# An antibody Fv against a COX assembly protein

A methionine ends the chain of the target, a COX assembly mitochondrial protein from Cricetidae, and in the starting model it rests against a phenylalanine and a tyrosine of the antibody. The rest of the site spreads over helices and loops that mix charged and hydrophobic side chains.

Target sequence: MALDPAEQHLRHVEKDVLIPKIMREKARERCAEQVEDFTRCCKDSGILMVVKCRKENSALKDCLTAYYNDPAFYEECKLEYLKEREEFRKTGVPTKKRLQKLPTSM

Starting Fv: VH: QVQLVQSGGGLVKPGGSLRLSCAASGFFFFLYAMSWIRQAPGKGLEWVSDINSSGSSKEYADFVKGRLTISRDNVKNSMYLHMNSLRVEDTAVYYCARIGLEDSVWGQGTLVTVSA VL: EIVMTQSPGTLSLSPGETATLSCRASQMVDDFEVAWYQQRRGQAPRLLIYGASSRATDTPDRFRGSGSGTDFILTISRLEPEDFAVYYCQYYKDYGYTFGQGTKLEIK

The predicted pose of the binder on its target:
């Protein structure tokens, strides 16, 4: 019995959609410098951003990958999700973060 | 920009096999879970299978368990559905999709016809 | 197992009218995980409404989602010709997705 009891109660949509959404949001915050650099490059380059912003894209991808593969980061995001789920079960009101949009390309 | 392009499919006899492909572009594919959803001619949408972002967790609808296998290649930004032991009732348009909470991205659909 | 049951099966209306489509869950669900999809003839489905009432990107404001708990409604005001399509509700409660069986909105 190696699994966390709370994890044993997670639905597949929670594991595959909802927790990863929190992870992308938090990773974007943790990689804010790389997000700013990539965003600035894209704004400066317009349609040429695919060519001109490869360095910035790679830096952002690497930063996001490091967090996404980090087990401690996953557990942090899972715990945040579980807190939000428990609050929703008590109040019936979803949290703002669960409805917040992410850029479709990130 | 954000796009899923499907390939594969076609006509196959009962008991046969096919592999469907779904190529992603315009987003960081490796960060997303992916799905296959099918639609028999004139019928509604039916979930087939999910795969998490790393490919370490896979789920299947009961009606396809043991016959269909989902996989992904995060280097090639592609997802696959390996279909074996096909039956006439598997005839449908198969869609790959990135189904999120706030958005969804769908491929164009691939027709699979299973007929004697 | 959560079942999403849509009604009516077919709704025949004219452009300019208002359509009301119902989706009922077999038990209490999280509104946050309820979505509506549109599928026009020959096309892939398209997300219209998420979180029971929030419009997805590019969803016209004439599409309004409402309801909570077990009863969810999609209201389409001032019907346009492109709105005559099939509509599905969806839920993530259990493993995979649960789609309703669809409501066909057709021209009278």
């Amino acid at each position: 019995m190696a699994l966390d009891p709370a994890e044993q109660h997670l639905r597949h949509v929670e594991k595959d959609v909802l927790i990863p959404k929190i992870m992308r949001e938090k990773a974007r915050e943790r990689c804010a410098e790389q997000v700013e650099d990539f965003t600035r490059c894209c704004k400066d380059s317009g349609i040429l951003m695919v060519v001109k912003c490869r360095k910035e894209n790679s830096a952002l991808k690497d930063c996001l990958t490091a967090y996404y593969n980090d087990p401690a980061f996953y557990e942090e995001c899972k715990l945040e999700y579980l807190k939000e789920r428990e609050e929703f079960r008590k109040t019936g009101v979803p949290t703002k973060k669960r409805l917040q949009k992410l850029p479709t390309s990130m | 920009q954000v796009q899923l392009v499907q390939s594969g499919g076609g006509l196959v006899k009962p008991g046969g096999s096919l592999r469907l492909s779904c190529a992603a572009s315009g987003f960081f594919f490796f960060l997303y879970a992916m799905s296959w959803i099918r639609q028999a001619p004139g019928k509604g949408l039916e979930w087939v299978s999910d795969i998490n972002s790393s490919g370490s967790s896979k789920e299947y609808a009961d009606f396809v368990k043991g016959r269909l296998t989902i996989s992904r290649d995060n280097v090639k930004n592609s997802m696959y559905l390996h279909m074996n032991s096909l039956r006439v009732e598997d005839t449908a348009v198969y869609y790959c999709a990135r189904i999120g909470l706030e958005d969804s991205v769908w491929g164009q659909g691939t027709l699979v016809t299973v007929s004697a | 197992e959560i079942v999403m049951t849509q009604s009516p099966g077919t709704l025949s209306l004219s452009p300019g009218e208002t359509a009301t489509l119902s989706c009922r869950a077999s038990q209490m669900v999280d509104d946050f995980e309820v979505a509506w999809y549109q599928q026009r003839r020959g096309q892939a489905p398209r997300l219209l409404i998420y979180g029971a009432s929030s419009r997805a990107t590019d969803t016209p404001d004439r599409f309004r989602g409402s309801g909570s708990g077990t009863d969810f409604i999609l209201t389409i005001s001032r019907l346009e010709p492109e709105d005559f399509a099939v509509y599905y509700c969806q839920y993530y409660k259990d493993y995979g997705y649960t789609f309703g069986q669809g409501t066909k909105l057709e021209i009278k």

Computation, not experiment, supplies every structure here and every verdict on whether binding rises, falls or holds.

Binder residues carry HC or LC, for heavy or light chain, and unprefixed residues belong to the target. Numbering runs sequentially along each chain. Each mutant is made from, and compared with, the parent: the best design so far.

## CDR-H3 and the light chain along the V13–K21 helix

What does L to Y at HC position 101, in CDR-H3, do?

Prediction: The mutant binds better. Leucine touches only L18, while tyrosine reaches both L18 and K21. A broad ring probably suits this surface because it can lie against the hydrocarbon stem of a lysine as well as a leucine. Elsewhere, LC D31 meets F88 and LC D94 meets R11. This mutant becomes the parent.

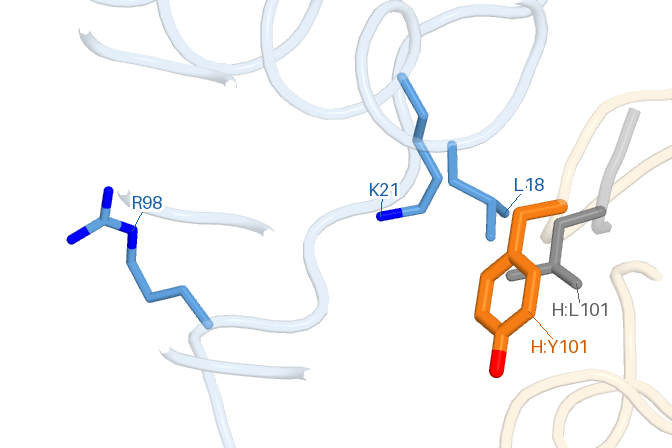
L to Y at HC position 101 near target L18, K21 and R98, with the old side chain gray, the new one orange and target residues blue. The close-ups each come from a single predicted structure, whose polar contacts are dashed; some don't hold up in repeat predictions, and the text doesn't count them.

What happens when G to S at HC position 100 is paired with Y to W at LC position 92, in CDR-L3?

Prediction: Binding is stronger. HC S100 grazes V17, K21 and R24, where glycine had no lasting contact. LC W92 keeps the contact with V13 and adds V17, though the backbone hydrogen bond to R11 goes, as does HC E59's packing against H12. The larger ring may cover the valines better, but neither swap can be credited alone. Both are carried forward.

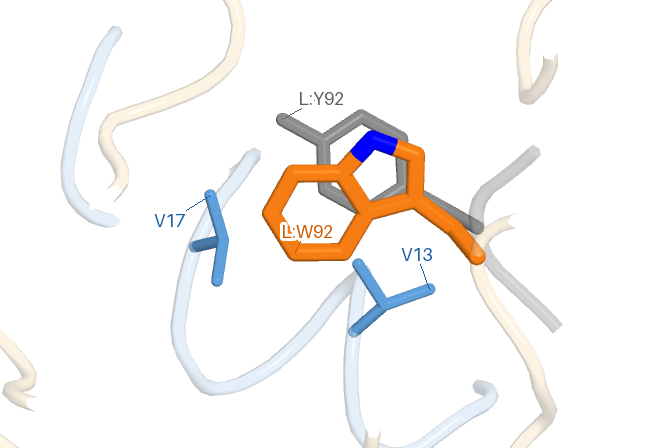
Y to W at LC position 92, with target V13 and V17.

How does Y to D at HC position 101 fare?

Prediction: It impairs binding. Aspartate forms a salt bridge with K21 and touches V17, but leaves L18. Farther away, HC F28 loses its contacts with S105 and M106, and LC D94 its backbone bond to H12. The charge pair apparently cannot replace the ring's packing, and HC Y101 stays.

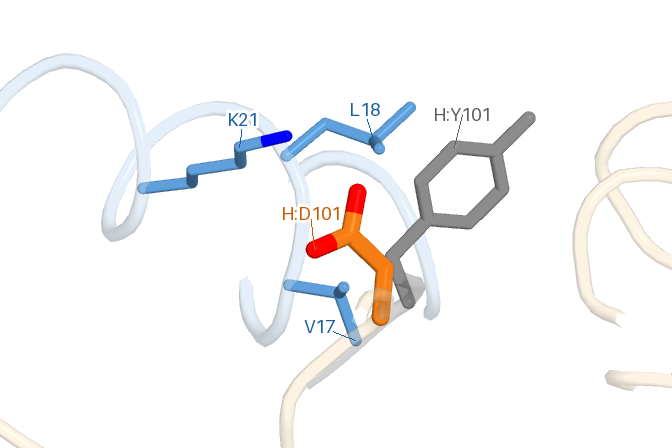
Y to D at HC position 101, with target V17, L18 and K21.

And E to L at LC position 33, in CDR-L1?

Prediction: This mutant scores above the parent. Glutamate packs against R11 and forms a salt bridge with it, whereas leucine only brushes R11 and L18. The contacts do not explain the gain, though an uncharged side chain may be easier to bury near L18. LC L33 joins the parent.

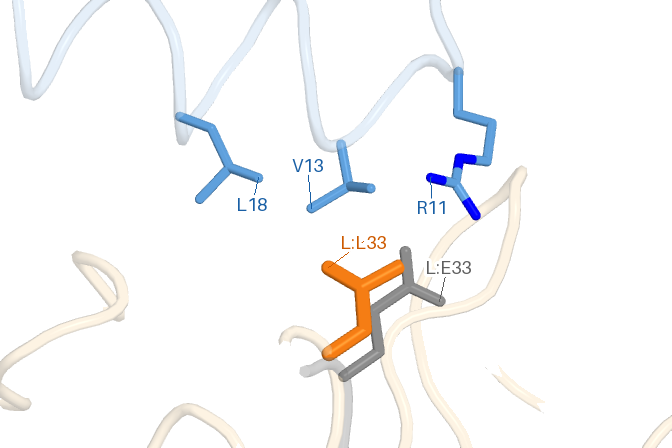
E to L at LC position 33, with target R11, V13 and L18.

What comes of Y to L at HC position 101 in this new background?

Prediction: Binding is weaker. Leucine holds L18 but no longer reaches K21. LC F32 picks up P94, while LC D30 loses its salt bridge to R89. Leucine and aspartate each keep just part of what tyrosine covers, which suggests that spanning L18 and K21 is what counts. Tyrosine is retained.

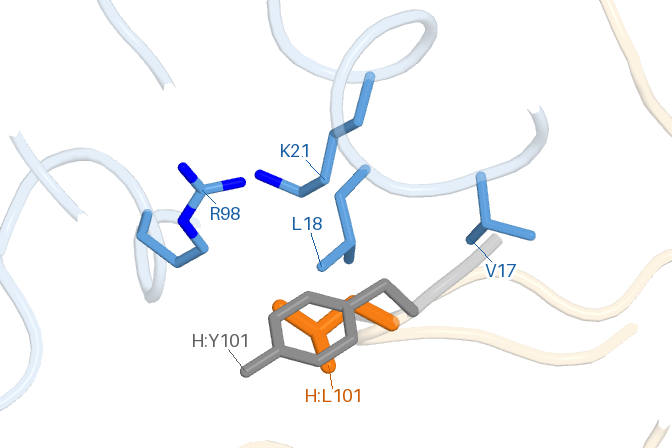
Y to L at HC position 101, with target V17, L18, K21 and R98.

## CDR-H1 and the surrounding loops

What is the effect of L to Q at HC position 31, in CDR-H1?

Prediction: Binding is about the same. Glutamine packs against R24 and Y68 as leucine does, keeping the backbone hydrogen bond to R24 but not the one to Y68. HC V2 and HC F27 let go of the target's tail, while HC Q1 and HC F28 find new contacts there. This partly polar spot seems to accept either side chain, and the parent stands.

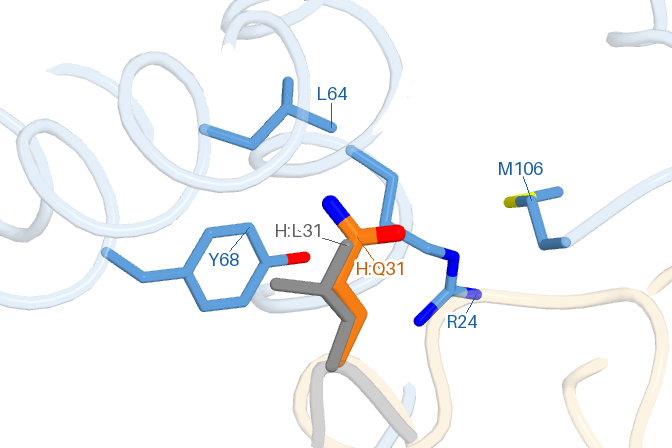
L to Q at HC position 31, with target R24, L64, Y68 and M106.

Does F to L at LC position 32, in CDR-L1, make a difference?

Prediction: Little changes. Phenylalanine lies against L18, R85 and F88, and the smaller leucine keeps only F88. LC L33 gains V13, and the salt bridge from LC D30 to R89 disappears. The ring's extra reach appears dispensable, but the swap offers no advantage and is dropped.

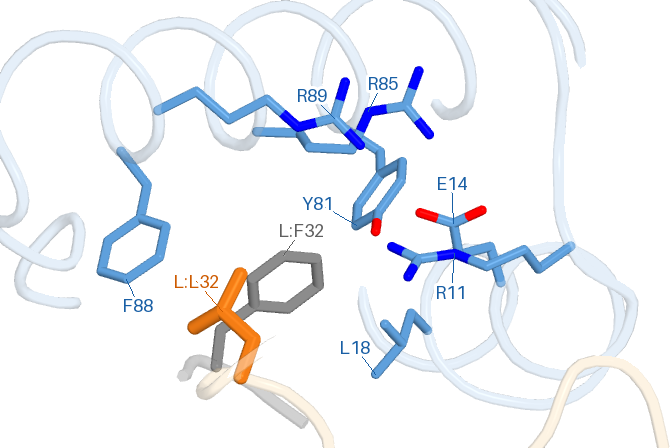
F to L at LC position 32, with target L18, R85, F88 and R89 among the residues drawn.

What about D to S at LC position 94, in CDR-L3?

Prediction: The mutant is level with the parent. Serine keeps the packing on R11 and the backbone-to-backbone hydrogen bond with H12. Aspartate's side-chain bond to the H12 backbone is lost, so it probably contributes little. The parent is unchanged.

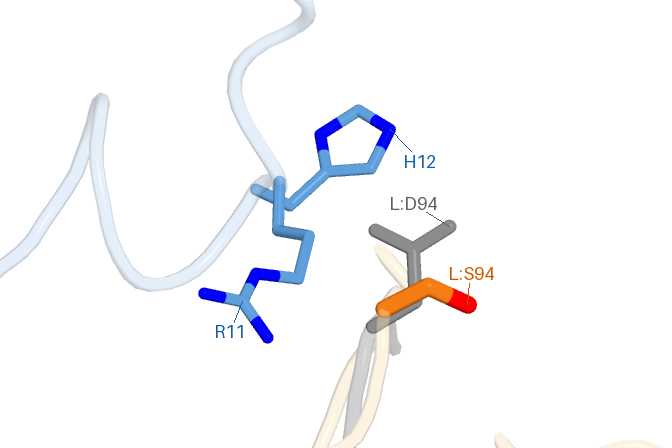
D to S at LC position 94, with target R11 and H12.

How does the interface respond to S to M at HC position 53, in CDR-H2?

Prediction: Binding holds steady. Serine hardly reaches Y68, while the longer, hydrophobic methionine packs against both Y68 and P20. However, HC L31 loses its backbone bond to Y68 and LC F32 slips off L18. Gains and losses may cancel, and serine stays.

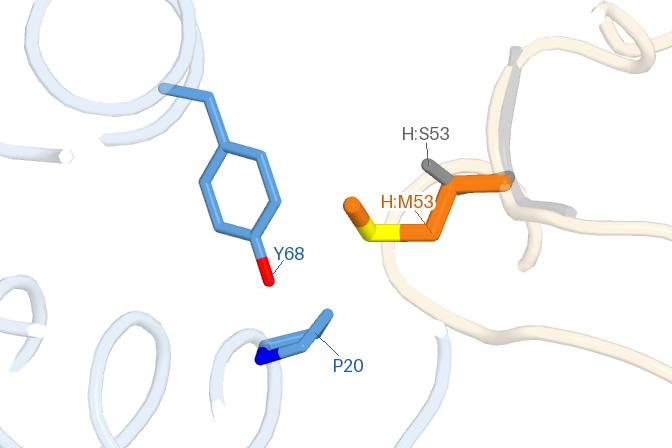
S to M at HC position 53, with target P20 and Y68.

What if L to Q at HC position 31 comes with E to D at HC position 102, in CDR-H3?

Prediction: The pair neither improves nor impairs binding. Here glutamine preserves leucine's packing and backbone bonds with R24 and Y68. The shorter aspartate keeps the K21 salt bridge and is no longer close to the like charge of E25, with no evident benefit. HC V2 and HC F27 again leave the tail. Neither swap is adopted.

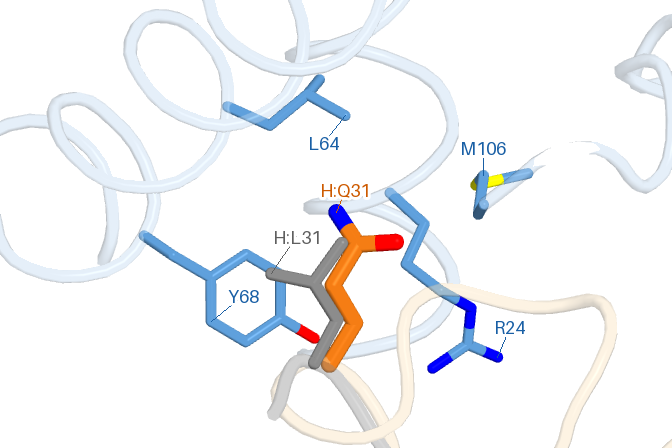
L to Q at HC position 31, with target R24, L64, Y68 and M106.

And if L to Q at HC position 31 comes with K to S at LC position 93, in CDR-L3?

Prediction: Binding is again comparable. Glutamine packs as before but lacks the backbone bond to Y68. Lysine only skims V13, so serine gives up little by making no lasting contact. HC F30 gains L64 and Y68, HC I99 gains V17, and LC D94 loses its backbone bond to H12. The parent remains in place.

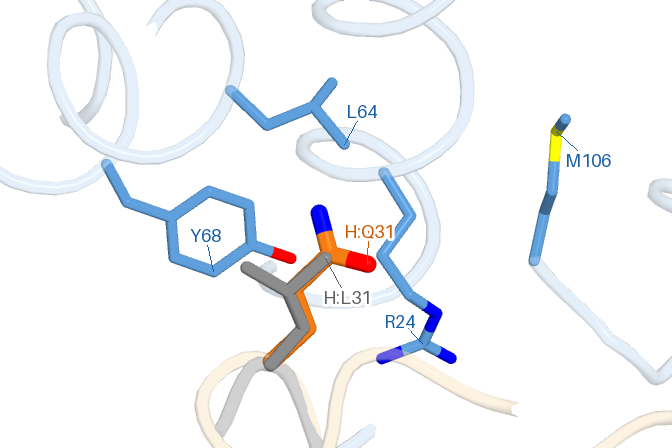
L to Q at HC position 31, shown against target R24, L64, Y68 and M106.

## Contacts around K21, D16 and H12

Where does E to L at HC position 102 lead?

Prediction: It scores alongside the parent. Leucine still packs against K21, but both the salt bridge and the nearness to E25's negative charge are gone. Losing an attraction and a repulsion together may leave the balance intact. Glutamate is kept.

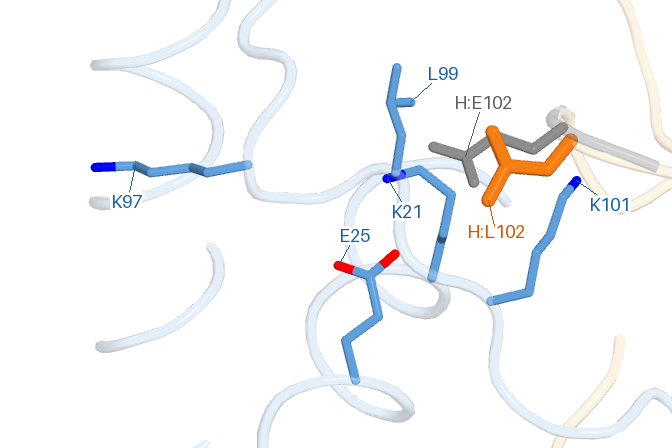
E to L at HC position 102, with target K21, E25, K97, L99 and K101.

Does N to S at HC position 52, in CDR-H2, matter?

Prediction: Binding is essentially unaffected. Asparagine rests against D16, which the shorter serine scarcely reaches. This polar contact seems to add little, and the swap is set aside.

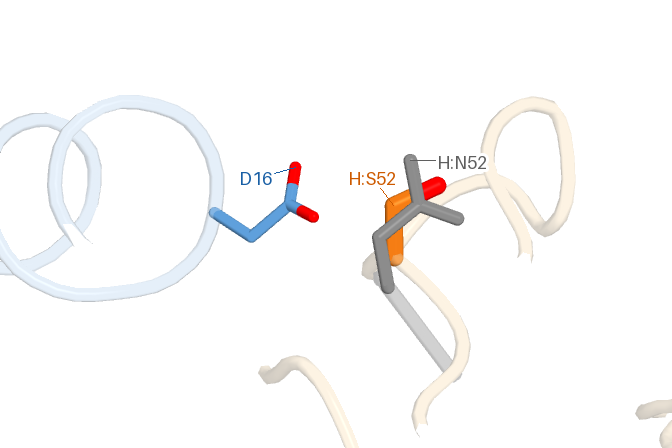
N to S at HC position 52, with target D16.

What follows from L to F at HC position 31 together with D to L at LC position 94?

Prediction: The mutant binds worse. HC F31 keeps the contacts with R24 and Y68 and adds L64, while HC S53 gains a hydrogen bond to Y68. LC L94 still packs on R11 but makes no hydrogen bond with H12. A hydrophobic residue may suit that polar spot poorly, or the ring may strain CDR-H1; the swaps cannot be separated. Both are discarded.

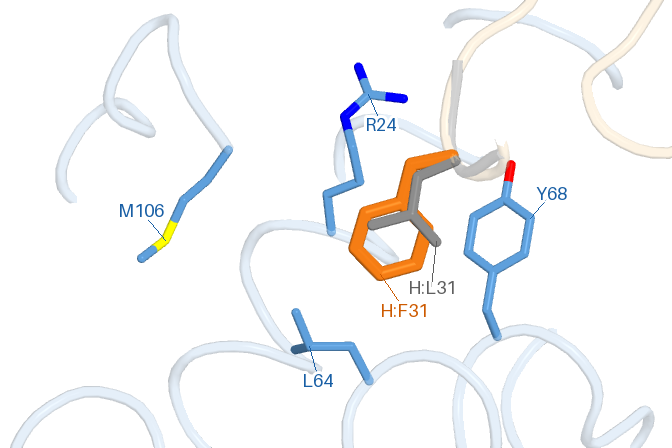
L to F at HC position 31, with target R24, L64, Y68 and M106.

How does D to Q at LC position 94 compare?

Prediction: It matches the parent. Like serine, glutamine retains the R11 packing and the backbone bond with H12, and loses the side-chain bond. A negative charge thus seems unnecessary here, though with nothing gained, aspartate stays.

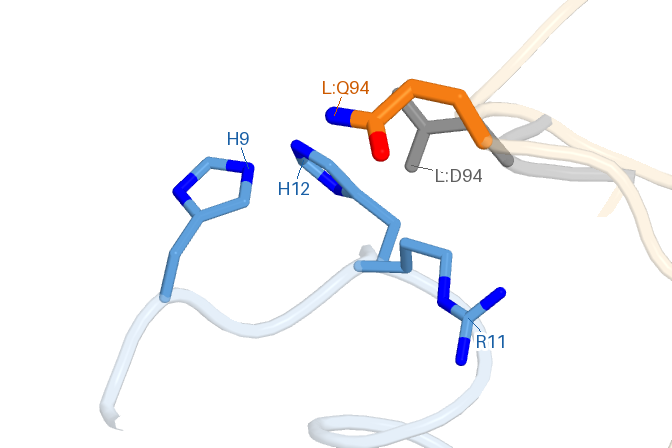
D to Q at LC position 94, with target H9, R11 and H12.

What does S to P at HC position 100 do to CDR-H3?

Prediction: There is no clear shift in binding. Proline, like serine, makes only glancing contact with V17, K21 and R24, so the serine hydroxyl is probably not essential. At the tail, HC V2 loses its contacts while HC F27 and HC F28 rearrange around S105. The swap is not kept.

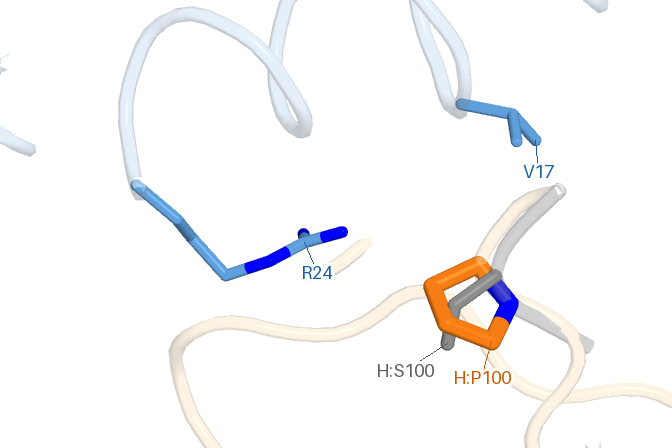
S to P at HC position 100, with target V17 and R24.

## The interface as a whole

The best design combines HC S100, HC Y101, LC L33 and LC W92. It is predicted to bind far better than the starting Fv, and its interface is modelled with confidence.

Final Fv: VH: QVQLVQSGGGLVKPGGSLRLSCAASGFFFFLYAMSWIRQAPGKGLEWVSDINSSGSSKEYADFVKGRLTISRDNVKNSMYLHMNSLRVEDTAVYYCARISYEDSVWGQGTLVTVSA VL: EIVMTQSPGTLSLSPGETATLSCRASQMVDDFLVAWYQQRRGQAPRLLIYGASSRATDTPDRFRGSGSGTDFILTISRLEPEDFAVYYCQYWKDYGYTFGQGTKLEIK

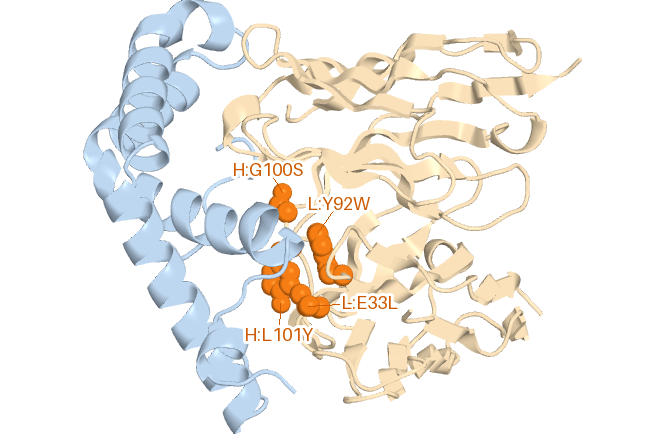
The final complex, with the target pale blue, the binder pale orange and side chains that differ from the start as orange spheres.

The predictions favor broad packing along the V13–K21 helix. The clearest preference is tyrosine at HC position 101, spanning L18 and K21. Leucine is preferred to glutamate at LC position 33, and tryptophan at LC position 92, over V13 and V17, is favored in company with serine at HC position 100.

The models also rely on residues that were never varied. HC F28 and HC F30 cover the helix from N57 to T65, HC Y32 and HC R98 hydrogen-bond to the tail's backbone, HC E59 and LC Y95 meet H12, and LC D30 pairs with R11 and R89.

There is room for leucine or glutamine at HC position 31, an acid or leucine at HC position 102, and several polar side chains at LC position 94. The predictions argue against leucine or aspartate at HC position 101, and against combining HC F31 with LC L94. Although this site is rich in lysine and arginine, they do not favor trading packing for a salt bridge.